# Fitting a minibinder to a CobE/GbiG domain

The surface this binder covers is an exposed strand edge, flanked by loops and short stretches of helix that present both nonpolar and positively charged side chains. It belongs to the CobE/GbiG C-terminal domain-containing protein of Acetobacter orientalis. None of these binders has been made or tested, so all structures and outcomes are computed predictions.

Target sequence: MSVVVGFGWRSGASSATALALLRTVMGHYAVQKLDMLALPDFKQHDRVAQELALCCGMGVVWVTKQSMAVVQPLCLTYSASVAQKVGVASVAEACALVVAGAGGRLYGPRMVQGGVTCALAQGV

Starting binder, 92 residues: NPMEEFKKAVKKVAKELIKKYGLNLKIAAMDFEEDYDNGVTTLAFELKNLTTGRYMDIDFPMTYTVKQLKELFIKDIKGFLEWDEKKTKANQ

Backbone model:
Amino acid sequence: MSVVVGFGWRSGASSATALALLRTVMGHYAVQKLDMLALPDFKQHDRVAQELALCCGMGVVWVTKQSMAVVQPLCLTYSASVAQKVGVASVAEACALVVAGAGGRLYGPRMVQGGVTCALAQGV
Amino acid sequence: NPMEEFKKAVKKVAKELIKKYGLNLKIAAMDFEEDYDNGVTTLAFELKNLTTGRYMDIDFPMTYTVKQLKELFIKDIKGFLEWDEKKTKANQ
């Protein structure tokens, strides 16, 4: 089984905060190893996205809004501001679910820290 | 301090609306964040639907009046409940 981390963030968030949140989320779900990093493709040129891609030491998959829409029924959180801006309920949850693949599921709802959201999904 | 006063105001509005409309929602989290796009401090506010176990969040700029907080709550809770209901039916 694979473990996928997904992220979303607002302007002004830092990659340091994202990495700190990741450690918190991994501790919360007792996860020791991650297999893939799932990031929104519409943020490919964002500094945080680039820094996370370089710093995490795992394969990165860029997720389209179209793919995120397919997994919406599996999401656990509705973020009103994200839904209004992006058209999906949760970027972090959706990214993780898309990359986890069919039959994958979230470990739980995304967690939030310092403008960053982070979710974990388990693949089959 | 102004941040704590704002937090109390948002909490009060949320509790009043939850009670008024008989909603099975619980305040799950509140935290302040900087919204650099708009140059304001925001309160990130999270609710849990106790019936479905699903969550919503709302961002409240500290510049909002009580009237604006109420209007945003009502709008965003409606959107959440519609989404949550559709999701429940899709998973059945």

The binder's third strand pairs with the target's edge through backbone hydrogen bonds from binder Tyr55 and Asp57. Its second helix lies across the target's Pro73 to Ala80, and its acidic side chains meet the target's Arg10, Lys85 and Arg110.

Each design changes the incumbent, the best binder so far, and is compared with it. The starting binder holds that place until a design ranks higher.

## The second helix and the acidic contacts

Is tighter or looser binding predicted after Phe80→Lys? Much looser. In the binder's second helix, Phe80 rests against the target's Tyr78. Lysine leaves the binder without a reliable pose, probably because a flexible, charged chain replaces an aromatic surface.

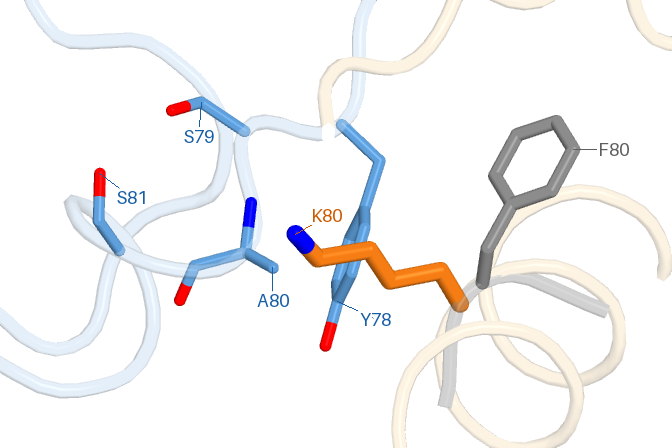
Phe80→Lys laid onto the incumbent's pose near target Tyr78 and Ala80, with the old side chain gray, the new one orange and target residues blue. Dashes in these pictures mark polar contacts in a single prediction; the text goes by what most predictions agree on, which may be fewer bonds.

Is Asp37→Phe likely to make the binder stickier? No, it is predicted to be less sticky. This loop aspartate hydrogen-bonds to the target's Ser11 and forms a salt bridge with its Lys85. A phenyl ring can do neither, which may explain why the binder's placement becomes uncertain.

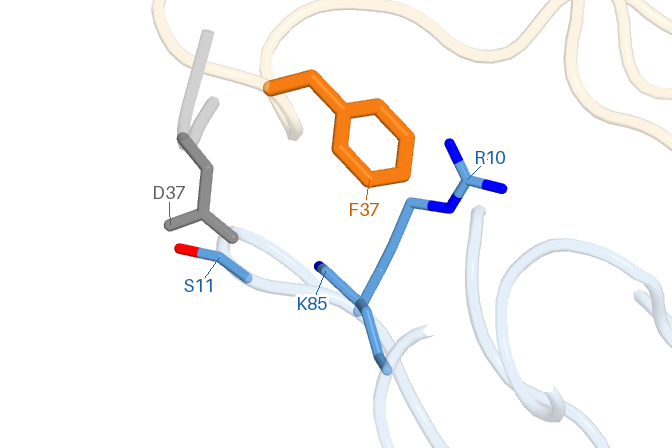
Asp37→Phe laid onto the incumbent's pose, with target Arg10, Ser11 and Lys85.

Should Phe80→Val improve, impair or maintain binding? It is predicted to impair it, and no dependable complex emerges. Valine is nonpolar but short, so covering the target's Tyr78 seems to take size as well as hydrophobicity.

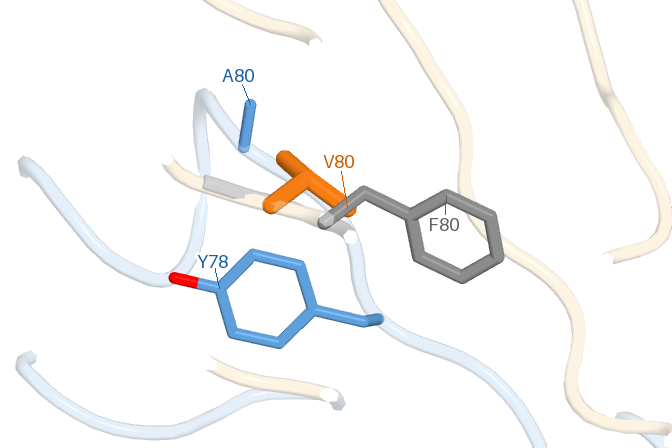
Phe80→Val beside target Tyr78 and Ala80.

Is Glu33→Leu harmful or helpful to the modelled complex? Roughly neutral. The binder's first strand trades a salt bridge with the target's Arg10 for packing against its Gly114. Either the two balance or the bridge matters little.

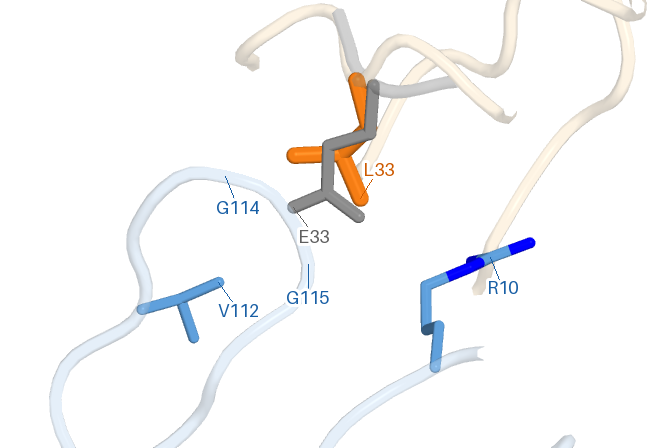
Glu33→Leu with target Arg10 and Gly114.

Is the predicted hold tighter or looser after Trp83→Tyr? Looser. From the second helix, Trp83 spreads over the target's Cys75, Thr77, Tyr78 and Ala89. Tyrosine gives no trustworthy pose, perhaps because one ring cannot span the patch that two fused rings cover.

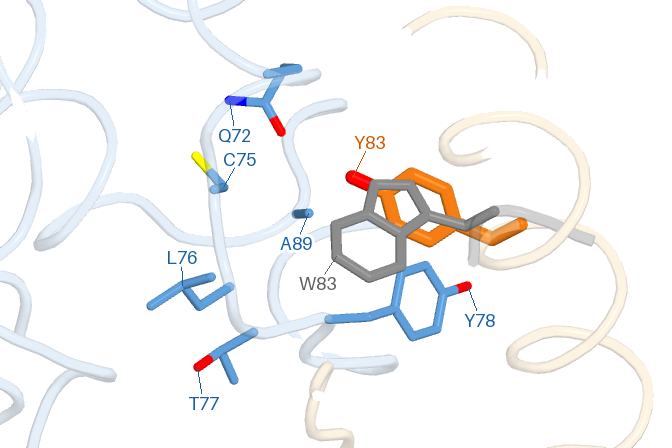
Trp83→Tyr among target Cys75, Thr77, Tyr78 and Ala89.

Would Trp83→Val make the binder stickier? No, far less sticky in the prediction. A small, branched side chain presumably leaves most of the same patch bare, and the binder finds no clear seat.

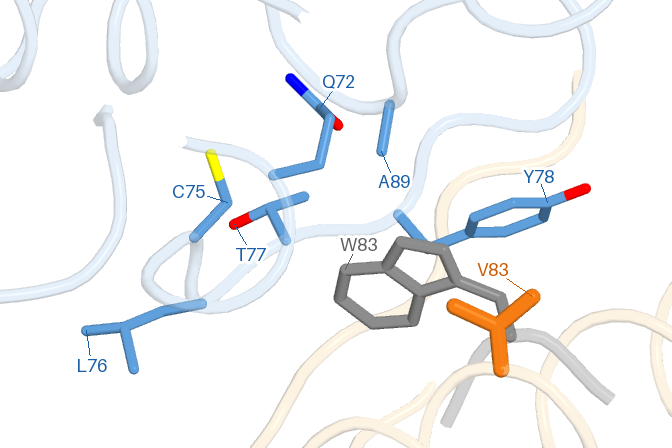
Trp83→Val facing target Cys75, Thr77, Tyr78 and Ala89.

## The paired strand and its surroundings

Does Tyr55→Met/Trp83→His improve, impair or maintain predicted binding? It impairs it severely. Binder Tyr55 pairs its backbone with the target's Leu76 and Tyr78 and leans on its Thr77 and Pro109. With both large aromatics replaced, the pose is uncertain. Losing Trp83 could be enough, so methionine's share is unknown.

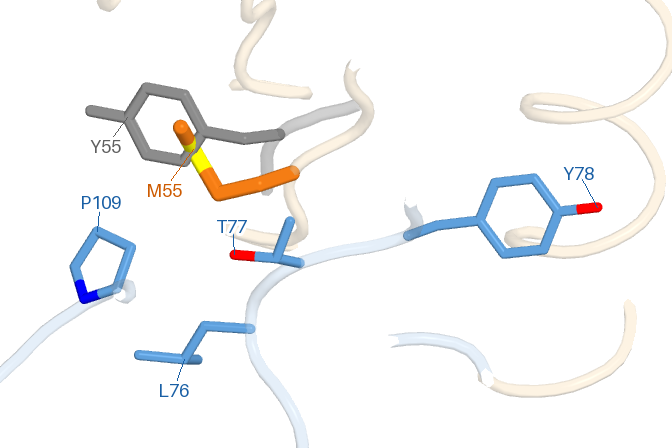
Tyr55→Met with target Leu76, Thr77, Tyr78 and Pro109.

Is Asp37→Trp/Trp83→Ile harmful or helpful? Harmful, by prediction. The binder gives up both the carboxylate that meets the target's Ser11 and Lys85 and the broad ring over its Tyr78. No convincing pose remains, and either loss could contribute.

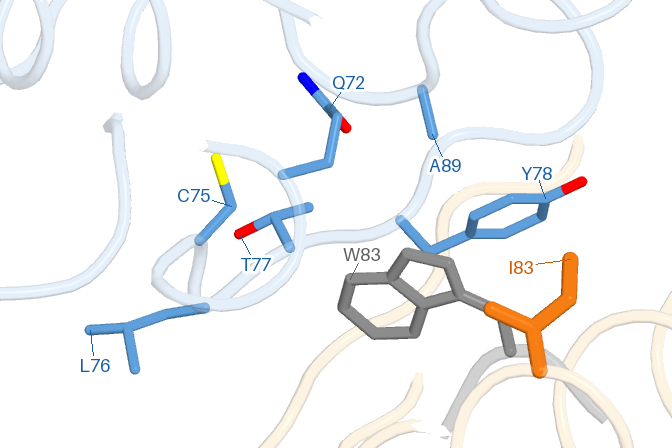
Trp83→Ile near target Cys75, Thr77, Tyr78 and Ala89.

Should we expect tighter or looser binding after Asp57→Leu/Asp76→Pro? Looser, with the placement unresolved. Binder Asp57 hydrogen-bonds to the target's Ser79 and pairs with its Arg110, while binder Asp76 touches its Ala80. Leucine removes a charge and proline may distort the second helix, but their effects cannot be separated here.

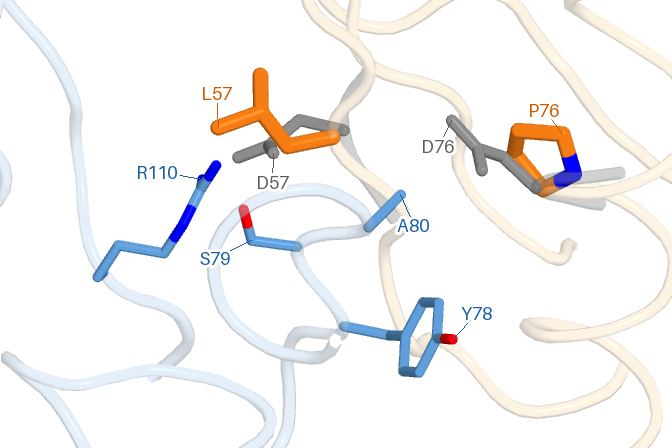
Asp57→Leu/Asp76→Pro with target Ser79, Ala80 and Arg110.

Is Glu33→Arg/Glu46→Gly likely to make the binder stickier? No, predicted binding is about unchanged. The glutamates' salt bridges to the target's Arg10 and Arg110 both go. The new arginine lies against target Arg10 despite their like charges, and glycine makes no lasting contact. These two bridges appear dispensable, perhaps because water competes well for exposed charges.

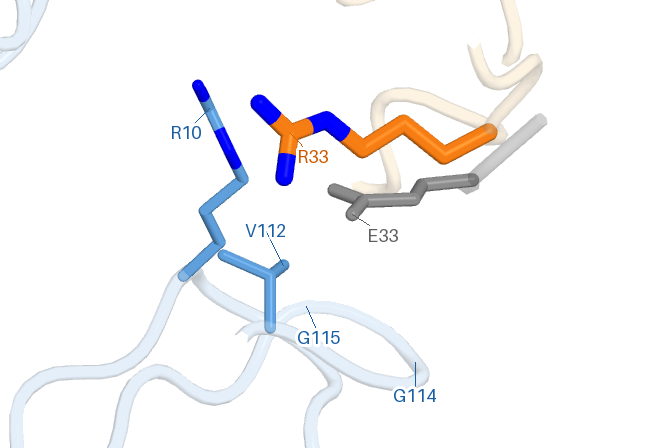
Glu33→Arg beside target Arg10 and Val112.

## The helix ends

Should Pro2→Lys improve, impair or maintain binding? It is expected to maintain it. At the start of the binder's first helix, neither residue keeps contact with the target.

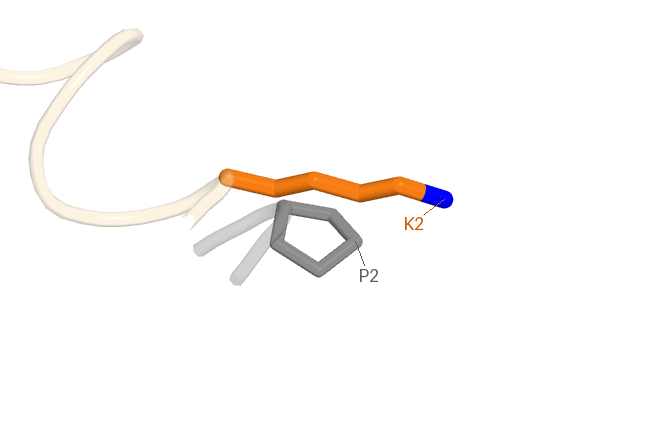
Pro2→Lys, with no target residue near enough to draw.

Is Lys87→Val harmful or helpful to the predicted complex? Very helpful, and this design becomes the incumbent. Near the end of the second helix, lysine lies along the target's Pro73, Leu74 and Cys75, hydrogen-bonding to the backbone of the first and last. Valine touches only target Pro73, but binder Ala90 now packs there too, and binder Asn91 bonds to that proline's backbone. A compact side chain may let the helix end settle closer.

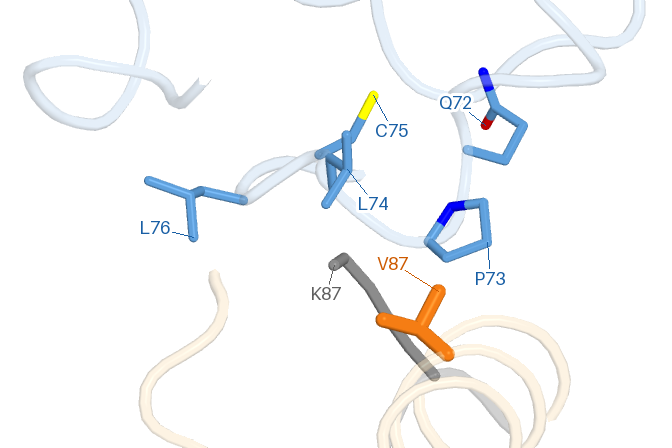
Lys87→Val with target Pro73, Leu74 and Cys75.

## The sheet face and the helix beside it

Is tighter or looser binding predicted after Asp31→Tyr/Met56→Ala? Tighter, and both changes join Val87 in the incumbent. On the first strand, Asp31 has no steady partner, whereas tyrosine reaches the target's Val112. On the third, alanine only grazes the target's Tyr78, where methionine packs, and binder Asp57 loses its hydrogen bond to target Ser79. The new nonpolar contact plausibly outweighs these losses, though neither change is tried alone.

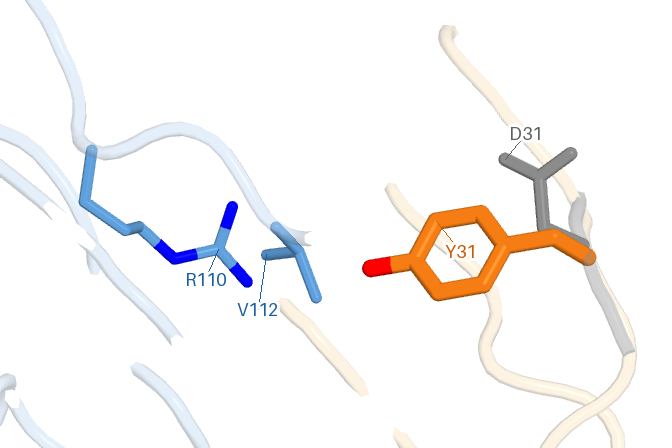
Asp31→Tyr with target Arg110 and Val112.

Would Gly79→Ala make the binder stickier? No, the prediction is about the same. An added methyl on the second helix turns a glancing touch on the target's Tyr78 into packing, apparently too little to matter. Glycine stays.

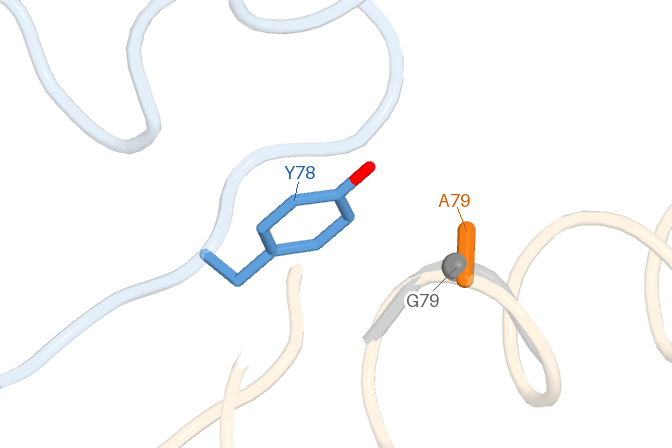
Gly79→Ala beside target Tyr78.

Does Glu34→Tyr improve, impair or maintain computed binding? It maintains it and is not kept. Either side chain at this first-strand position only brushes the target's Arg10, so the ring seems to have little to engage.

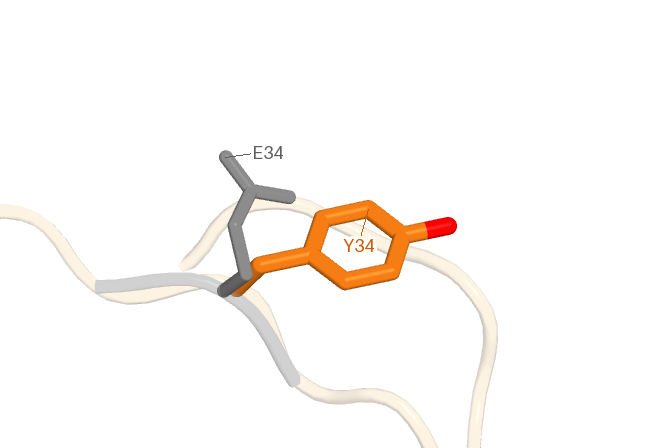
Glu34→Tyr, with no target residue within drawing distance.

Is Asp76→Pro/Phe80→Val harmful or helpful? Very harmful to predicted binding. Proline nearly loses touch with the target's Ala80, while valine still meets its Tyr78. Binder Ala56 gains packing on target Tyr78 and binder Asp57 regains its bond to target Ser79, without rescuing the design. Valine is already unfavorable alone in the starting binder, and proline may add helix strain.

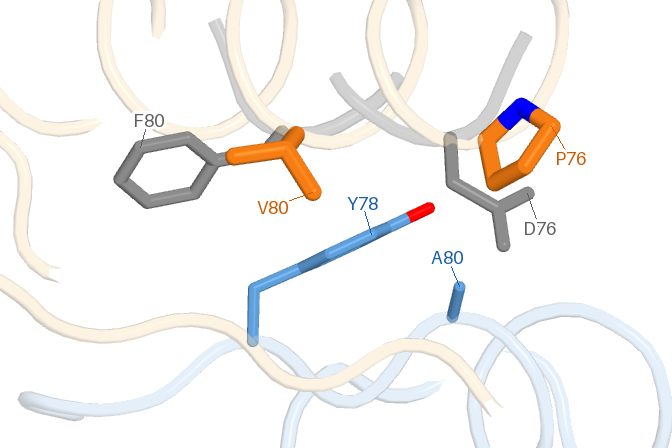
Asp76→Pro/Phe80→Val with target Tyr78 and Ala80.

Is the modelled hold tighter or looser after Asp76→Asn/Trp83→Phe? Much looser. Asparagine preserves contact with the target's Ala80. Phenylalanine keeps the target's Tyr78 and Ala89 but loses its Cys75 and Thr77. That smaller footprint fits the other Trp83 replacements, although removing the charge of binder Asp76 may also count.

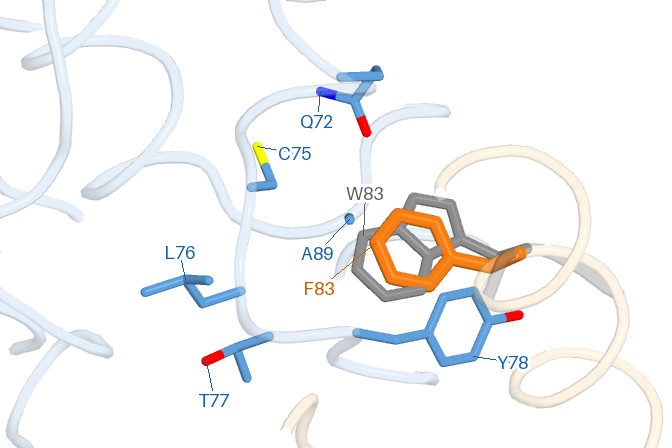
Trp83→Phe among target Cys75, Thr77, Tyr78 and Ala89.

Is Thr42→Leu/Asp57→Val likely to make the binder stickier? Yes, it is predicted to be stickier, and both changes carry forward. On the second strand, leucine scarcely reaches the target's Arg10, just like the incumbent's threonine. Valine gives up the salt bridge to the target's Arg110 but keeps the backbone bonds to its Tyr78 and Ala80 and the packing on its Ser79. Binder Tyr31 now hydrogen-bonds to target Arg110, while binder Tyr36 leaves target Ser11. Valine's preference for strands may steady the pairing, but the credit belongs to the two changes together.

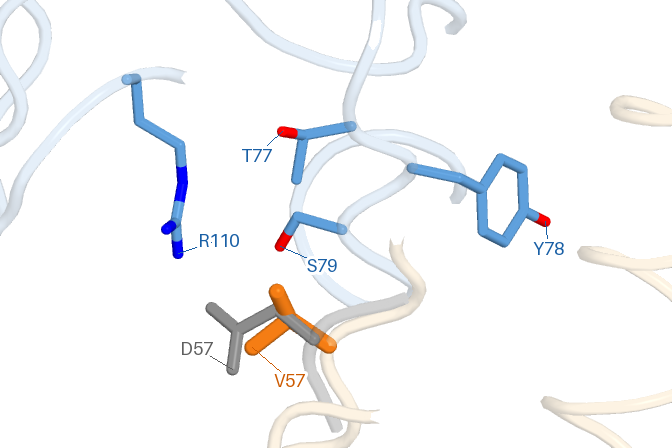
Asp57→Val with target Tyr78, Ser79 and Arg110.

Should Gly79→Glu improve, impair or maintain binding? It is predicted to maintain it, so the incumbent stands. Where glycine hardly meets the target's Tyr78, glutamate packs against it and hydrogen-bonds to the target's Gln84. The contacts do not explain the lack of gain.

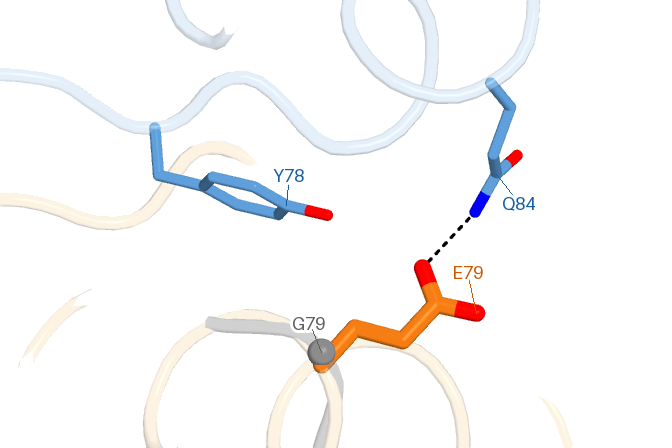
Gly79→Glu with target Tyr78 and Gln84.

## The whole interface

The best design carries Asp31→Tyr/Thr42→Leu/Met56→Ala/Asp57→Val/Lys87→Val. It ranks far above the start, and its interface is predicted with confidence.

Final sequence: NPMEEFKKAVKKVAKELIKKYGLNLKIAAMYFEEDYDNGVTLLAFELKNLTTGRYAVIDFPMTYTVKQLKELFIKDIKGFLEWDEKVTKANQ

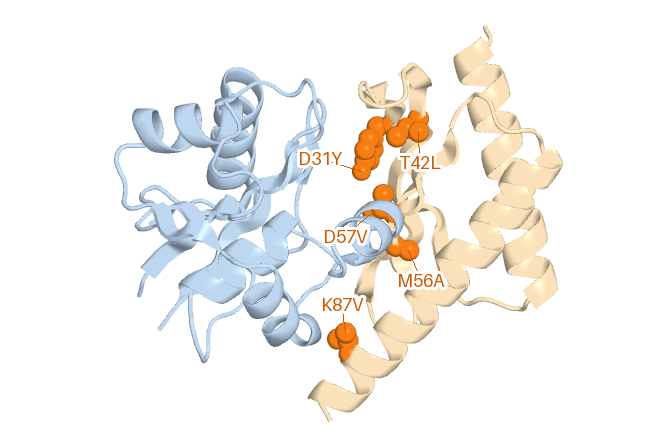
The final complex, with the target pale blue, the binder pale orange and side chains that differ from the start as orange spheres.

The predictions favor a binder that pairs with the target's strand edge and covers the adjoining surface with large aromatics. Binder Tyr55 and Val57 supply the backbone pairing, Phe80 rests on the target's Tyr78, and binder Trp83 spans the neighboring patch, also hydrogen-bonding to target Gln72 in the final model. A compact nonpolar residue at binder position 87 suits the target's Pro73. Tyrosine at binder position 31, favored together with Ala56, reaches the target's Val112 and Arg110.

Among the polar contacts, the predictions favor aspartate over a bulky ring at binder position 37, beside target Ser11. Binder Asp59 meets target Arg10 and Ser81 but is never varied, while the salt bridges from binder positions 33, 46 and 57 appear replaceable. The changes to avoid are smaller side chains at binder positions 80 and 83, lysine at 80 and, less certainly, proline within the second helix.